The target is the transcriptional regulatory protein YycF from Bacillota.

Target sequence: MEIKIEGLFINPYKRTVIDKNDKHIYLTAKEFDLLYFLSSHKGQVFTKEQIYENVWGYDNAPDASNLSSFIRKLRLKIEPHPDNPRYIITVWGVGYKFSEK

Starting minibinder sequence: DPDAVDEDEVKAALKLIDKNEEGPNYDEDQVYMMTALIRRLKNRLKRILFYGEGASIKTIILIIKGIIKITIALIKYYLSLL

Here is the predicted structure of the unmutated complex.
Amino acid sequence: MEIKIEGLFINPYKRTVIDKNDKHIYLTAKEFDLLYFLSSHKGQVFTKEQIYENVWGYDNAPDASNLSSFIRKLRLKIEPHPDNPRYIITVWGVGYKFSEK
Amino acid sequence: DPDAVDEDEVKAALKLIDKNEEGPNYDEDQVYMMTALIRRLKNRLKRILFYGEGASIKTIILIIKGIIKITIALIKYYLSLL
């Protein structure tokens, strides 16, 4: 359902993201799907391949190289400091997780 | 603080670099995050040396080690693209 984290409010029914200042953050369909997938599994580490399969589906050829670009774009939209993210955390050598905080 | 540094993050990045020493195969986000980490480490070091932020000697050594090893790893990566 609706996901609330410090500074970020995610509504899967309206497919909207609102920051702490009640400002709407516009995301593309896949950017939202990626954010909702990760934020629904706070603290769980996923590989790029696992994220790609869960967000883009299993019937696509595995090509996780595009995921890095999507993560970058999403961080630019939702992170206060994309260079030192607080929501979408890089797990060096493994993949990504959504912050438990 | 946009330049905050988690020592465990630095150690994890260094472990990844040691693991990939012979054939650096970093994706676009890893390269970006390594570059961002160097910038954050340099800025933290500047604050320690010139702006009065306190840090242990072990933390300072880790910061310097991080700057050096990550910079070398990025140079190796970019040379591999030629």

All structures and binding outcomes here are predicted, not measured.

## Mutant 1

With p.Ala4Ser and p.Gln30Glu in the binder, predicted binding is better. Loop residue Ser4 keeps the backbone hydrogen bond to target Asn84 and adds another through its hydroxyl. On helix 2, Glu30 turns a glancing contact into a hydrogen bond to the target's Gly93 backbone. Either could help, and both enter the reference, the best design so far.

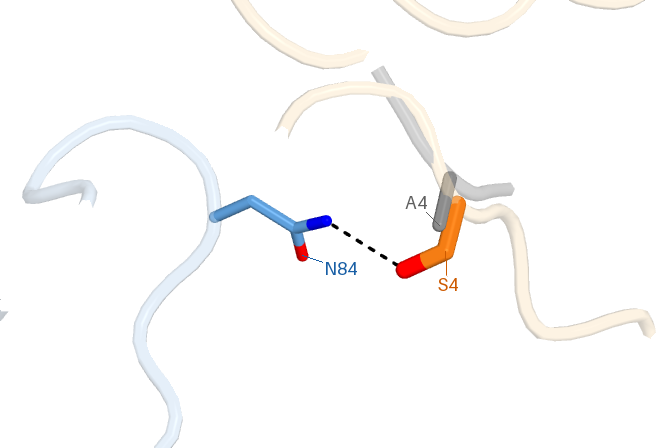
p.Ala4Ser beside target Asn84, with the old side chain gray, the new one orange and the target blue. Dashes in these pictures mark polar contacts in a single prediction; only those that persist from model to model count as bonds in the text.

## Mutant 2

Adding p.Asp3Asn and p.Arg40Ser should make binding far weaker. Position 3 only grazes target Asn84 either way. Arg40, on helix 2, hydrogen-bonds to that residue and rests against it, while the short serine makes no lasting contact, the likelier cause. The reference stays.

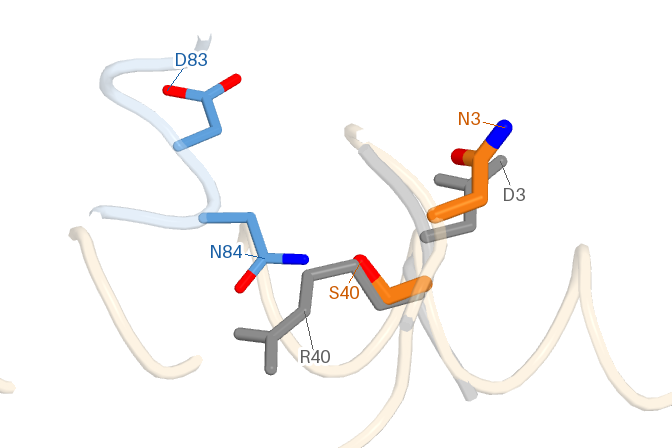
p.Arg40Ser and p.Asp3Asn with target Asp83 and Asn84.

## Mutant 3

The prediction classes p.Asp3Thr as roughly affinity-neutral. Both side chains merely brush target Asn84, and losing binder Pro2's backbone hydrogen bond to it seems to cost little. Asp3 stays.

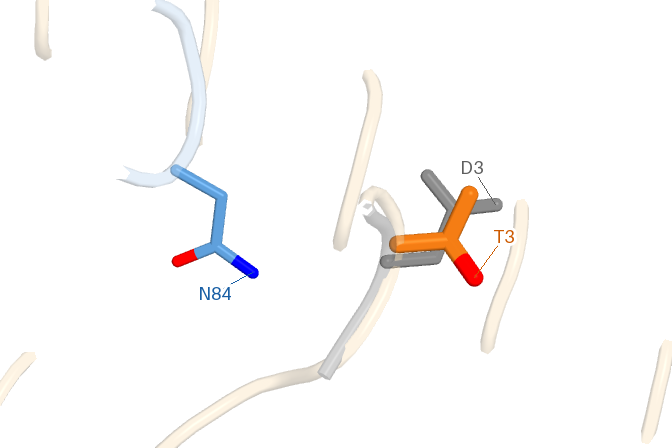
p.Asp3Thr beside target Asn84.

## Mutant 4

After p.Ala36Ser, the binder is expected to gain affinity over the reference. This helix 2 position still sits against target Asp83 and now hydrogen-bonds to its backbone, so the hydroxyl probably adds a bond for very little bulk. Ser36 is carried forward.

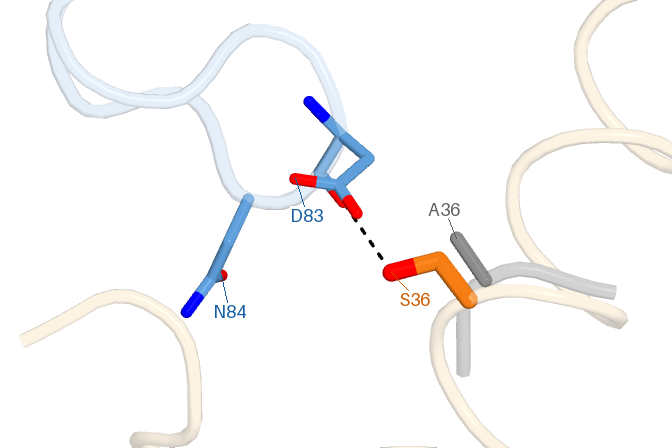
p.Ala36Ser with target Asp83 and Asn84.

## Mutant 5

Should p.Glu30Thr and p.Ser36Tyr be adopted, the target is predicted to be held more weakly. Thr30 still touches target Trp92, and Tyr36 target Asp83, but the hydrogen bonds to the target backbone at Gly93 and Asp83 disappear. Binder Leu16 and Tyr32 also lose some packing. The two effects can't be separated, and neither mutation is kept.

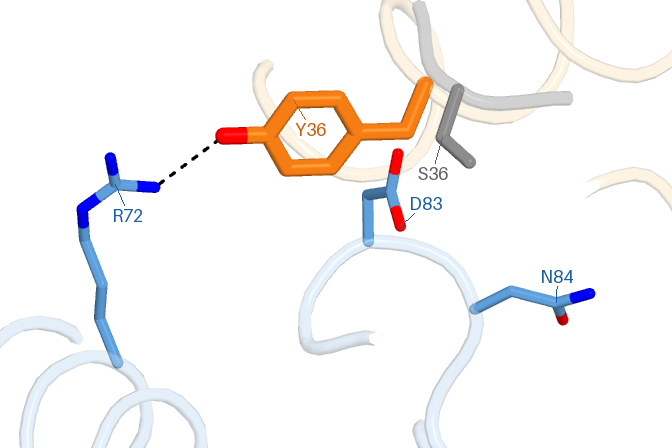
p.Ser36Tyr among target Arg72, Asp83 and Asn84.

## Mutant 6

Under p.Glu9Leu and p.Arg40Ser, modelled binding is far worse. No reliable complex emerges, so the new contacts are unknown. In the reference, helix 1's Glu9 lies against target Trp92 and Arg40 bonds to target Asn84. Sharing Ser40 with mutant 2 casts suspicion on losing the arginine, without clearing Leu9. Both mutations are dropped.

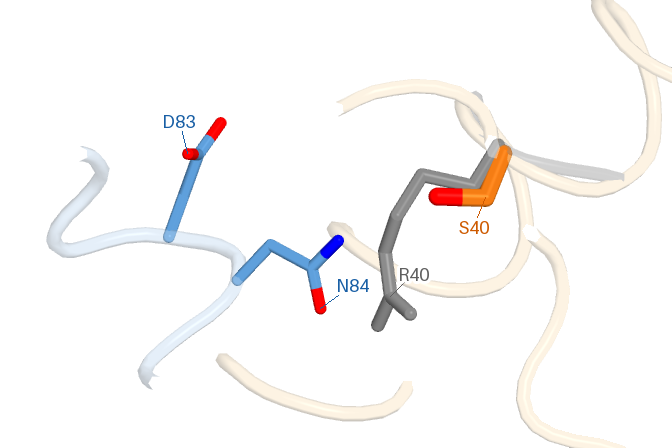
p.Arg40Ser laid onto the earlier design's pose, with target Asp83 and Asn84.

## Mutant 7

Adding p.Ala13Leu and p.Leu16Tyr is predicted to tighten binding. Both helix 1 positions still contact target Trp92, and position 16 also target Gly93. Larger side chains plausibly cover the indole ring more fully, outweighing losses that include the hydrogen bonds from binder Asp29 to target Thr90 and binder Glu30 to target Gly93. The pair joins the reference.

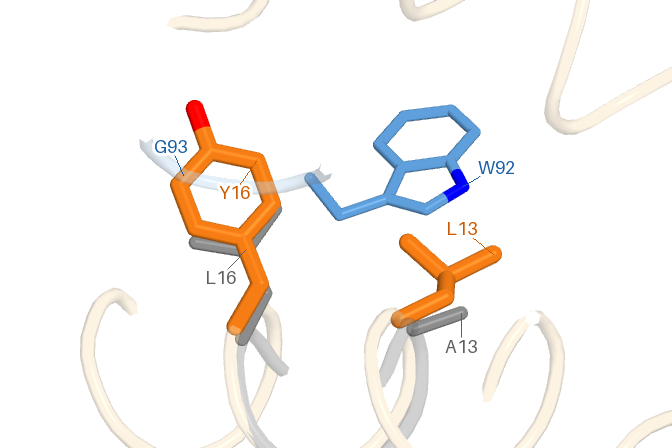
p.Leu16Tyr and p.Ala13Leu with target Trp92 and Gly93.

## Mutant 8

The pair p.Glu28Asp and p.Ala55Gly is computed to be about affinity-neutral. Shortening Glu28 on helix 2 removes its hydrogen bond to target Ser69, apparently a dispensable one. Loop position 55 has no stable target contact either way. The reference is unchanged.

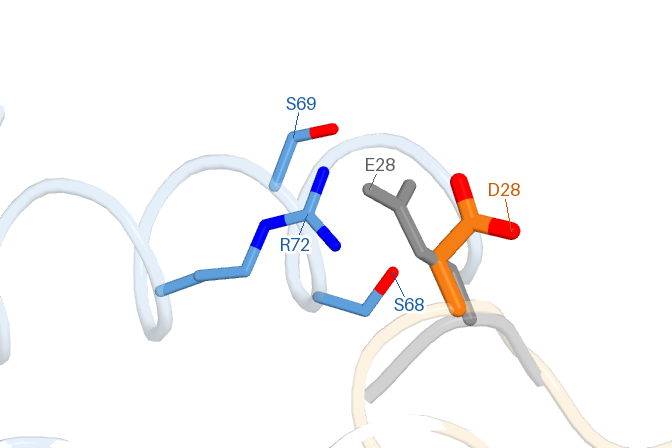
p.Glu28Asp near target Ser68, Ser69 and Arg72.

## Mutant 9

After p.Ser36Asn, the binder shows a predicted loss in affinity. Asparagine still touches target Asp83 but misses serine's hydrogen bond to its backbone. Polarity alone seems insufficient, and the larger amide may fit poorly so close to the target. Ser36 stays.

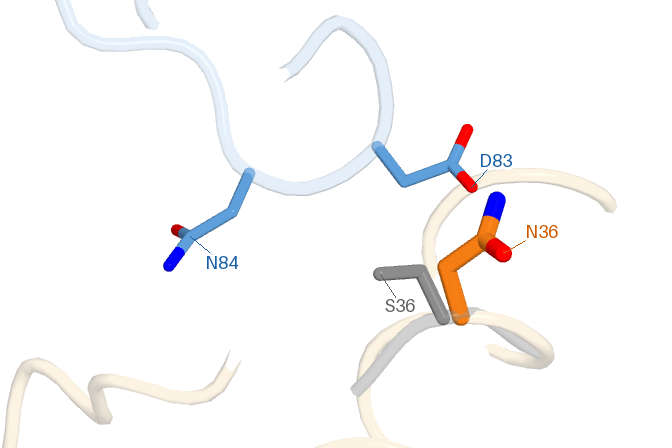
p.Ser36Asn with target Asp83 and Asn84.

## Mutant 10

With p.Ser4Asp and p.Leu13Met, the target is expected to be held far more weakly. Asp4 keeps only the backbone hydrogen bond to target Asn84, perhaps because a carboxylate cannot donate as a hydroxyl does. Met13 still meets target Trp92, but binder Glu9 loses its hydrogen bond there. Either mutation could be responsible, and neither is kept.

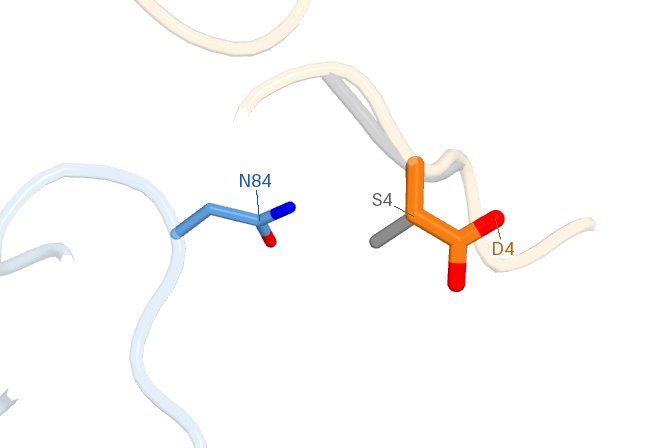
p.Ser4Asp beside target Asn84.

## Mutant 11

Under p.Glu28His, predicted binding is essentially unaffected. Histidine gives up the hydrogen bond to target Ser69, while binder Glu30 gains a salt bridge to target Lys48. These may offset each other, or position 28 may matter little. The reference keeps Glu28.

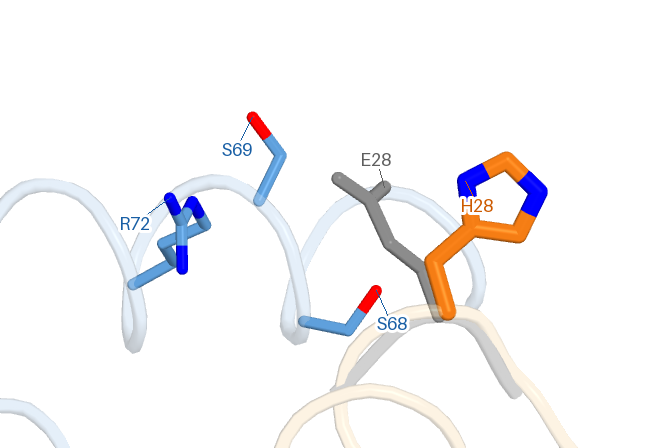
p.Glu28His near target Ser68, Ser69 and Arg72.

## Mutant 12

Adding p.Leu13Tyr and p.Arg40Tyr makes computed binding far weaker, with no trustworthy pose to inspect. Tyrosine might crowd target Trp92 where Leu13 fits, or fail to replace Arg40's hydrogen bond to target Asn84. The latter would agree with the earlier Arg40 replacements. Both mutations are discarded.

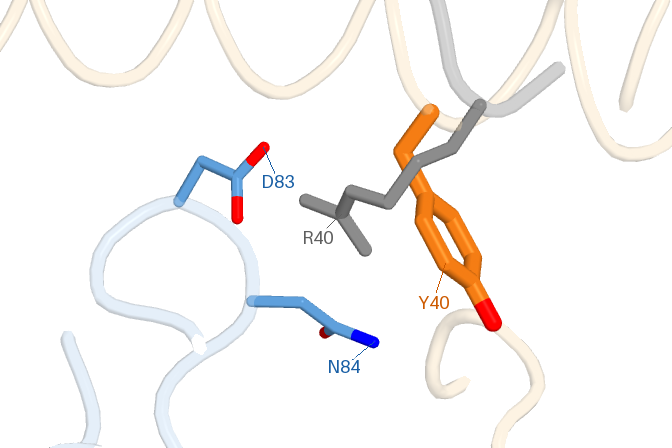
p.Arg40Tyr laid onto the earlier design's pose, with target Asp83 and Asn84.

## Mutant 13

Together, p.Ser4Thr, p.Tyr16Thr, p.Glu28Lys and p.Ser36Ala are predicted to be affinity-enhancing. Thr4 preserves both hydrogen bonds to target Asn84. Thr16 gives up contact with target Trp92 but stays against target Gly93, where its short hydroxyl side chain bonds to the backbone. Lys28 loses the bond to target Ser69, and Ala36 the bond to the target's Asp83 backbone.

Elsewhere in the binder, Asp27 gains contact with target Ser68, Glu30 a salt bridge to target Lys48, and Tyr32 a hydrogen bond to target Asp83. The gains presumably outweigh the losses, though no single mutation can be credited. All four enter the reference.

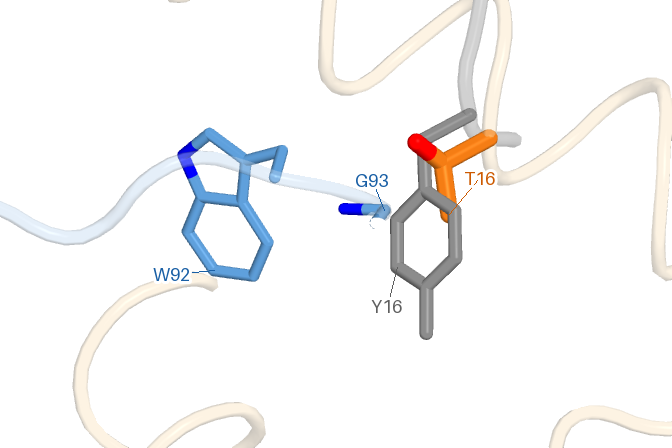
p.Tyr16Thr with target Trp92 and Gly93.

## Mutant 14

After p.Asn25Val, expected affinity is about level with the reference. Neither residue at this loop position engages the target steadily. Binder Tyr32 loses its contacts with target Arg72 at no evident cost. Asn25 stays.

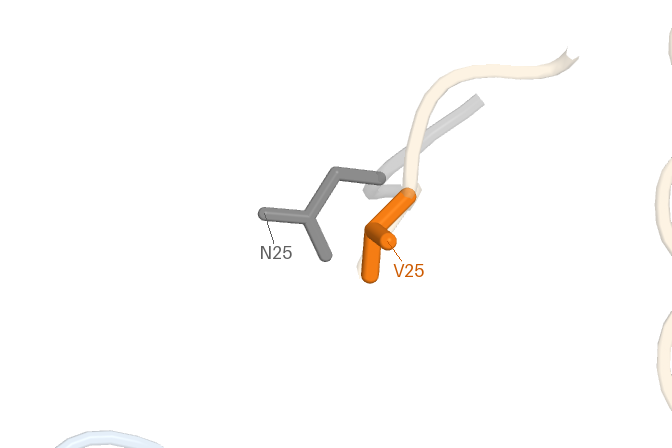
p.Asn25Val, with no target residue close enough to draw.

## Mutant 15

Should p.Thr4Asp, p.Val10Leu, p.Leu13Met and p.Lys28Asp be adopted, the modelled hold on the target is far weaker. Asp4 again lacks the side-chain bond to target Asn84. Met13 stays on target Trp92, but binder Glu9 loses its contacts there and Thr16 its packing against target Gly93. Positions 10 and 28 make little or no contact, and gains elsewhere don't compensate. The overlap with mutant 10 points to Asp4, Met13 or both. The reference stands.

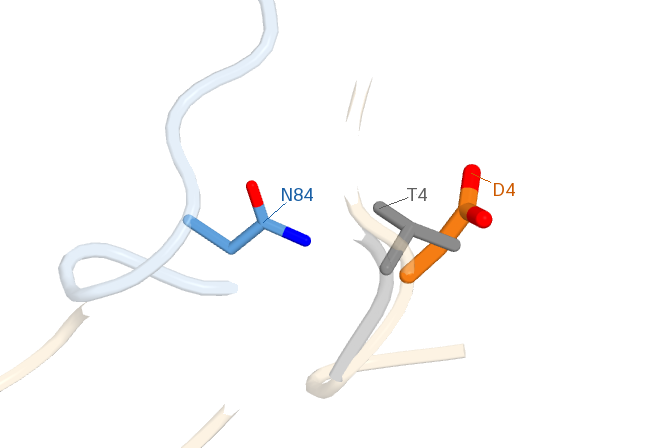
p.Thr4Asp beside target Asn84.

## Mutant 16

Under p.Glu9Asp, predicted binding is worse. Asp9 still touches and hydrogen-bonds to target Trp92, so its own contacts don't explain the result. The shorter chain may shift the binder, since Thr16 loses packing against target Gly93 and Arg39 its salt bridge to target Asp83. Glu9 stays.

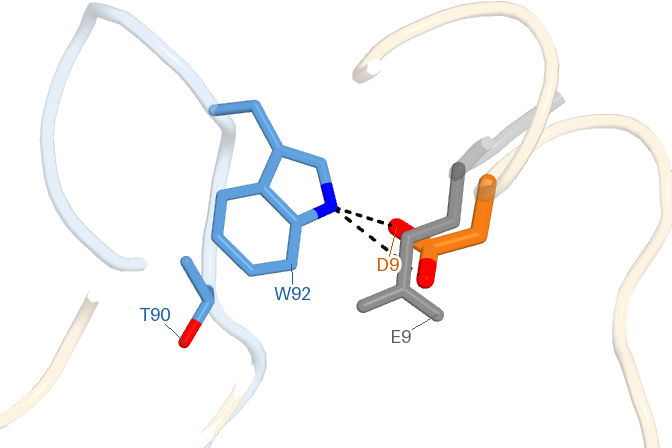
p.Glu9Asp with target Thr90 and Trp92.

## Mutant 17

Adding p.Thr4Ser and p.Glu30Thr is expected to weaken binding greatly, and no dependable pose results. Ser4 bonds to target Asn84 in earlier references, so suspicion falls on Thr30, which cannot form Glu30's salt bridge to target Lys48 and also features in mutant 5. Neither mutation is kept.

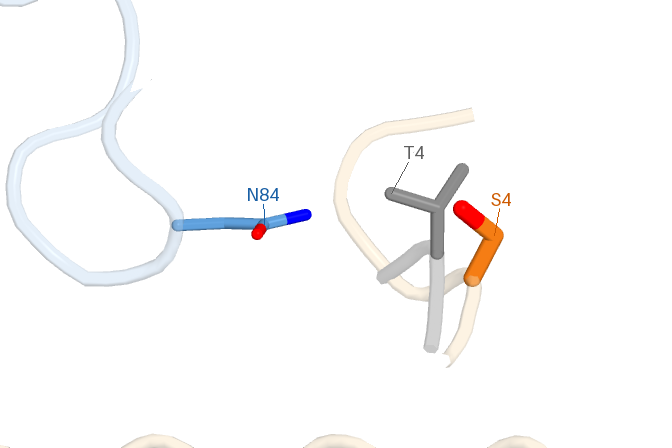
p.Thr4Ser laid onto the earlier design's pose, beside target Asn84.

## The resulting design

Mutant 13 is the overall best, with a confidently modelled interface and far better predicted binding than the start. Its net mutations are p.Ala4Thr, p.Ala13Leu, p.Leu16Thr, p.Glu28Lys and p.Gln30Glu.

Final sequence: DPDTVDEDEVKALLKTIDKNEEGPNYDKDEVYMMTALIRRLKNRLKRILFYGEGASIKTIILIIKGIIKITIALIKYYLSLL

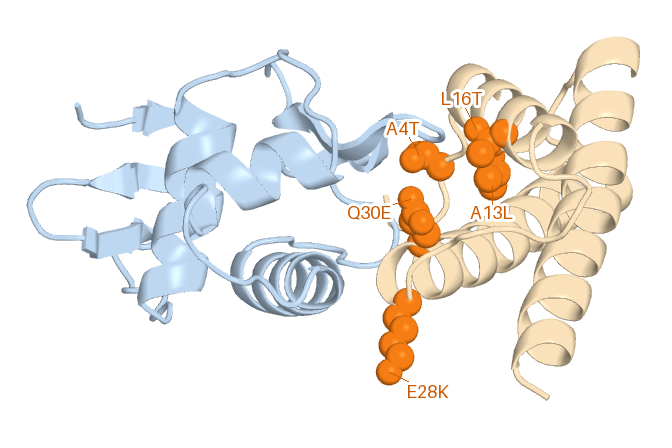
The final complex, with the target pale blue, the binder pale orange and side chains that differ from the start as orange spheres.

## What the predictions favor

Around target Asp83 and Asn84, the predictions favor a binder with a small hydroxyl side chain at 4, arginine at 40 and a small residue at 36. Serine beats alanine at 36 when changed alone, although the best design carries alanine.

Around target Trp92 and Gly93, they favor glutamate's reach at 9, leucine at 13, and a residue at 16 that covers the ring or bonds to the neighboring backbone. Binder Glu30 links this patch to target Lys48. Binder Asp27, Asp29, Tyr32, Met33, Met34 and Arg39 also form the interface but are untested, while positions 3, 25, 28 and 55 appear tolerant.

The predictions argue against aspartate at 9 and asparagine at 36. On evidence from combined mutations only, they also discourage replacing Arg40, threonine at 30, tyrosine at 36, and pairing Asp4 with Met13.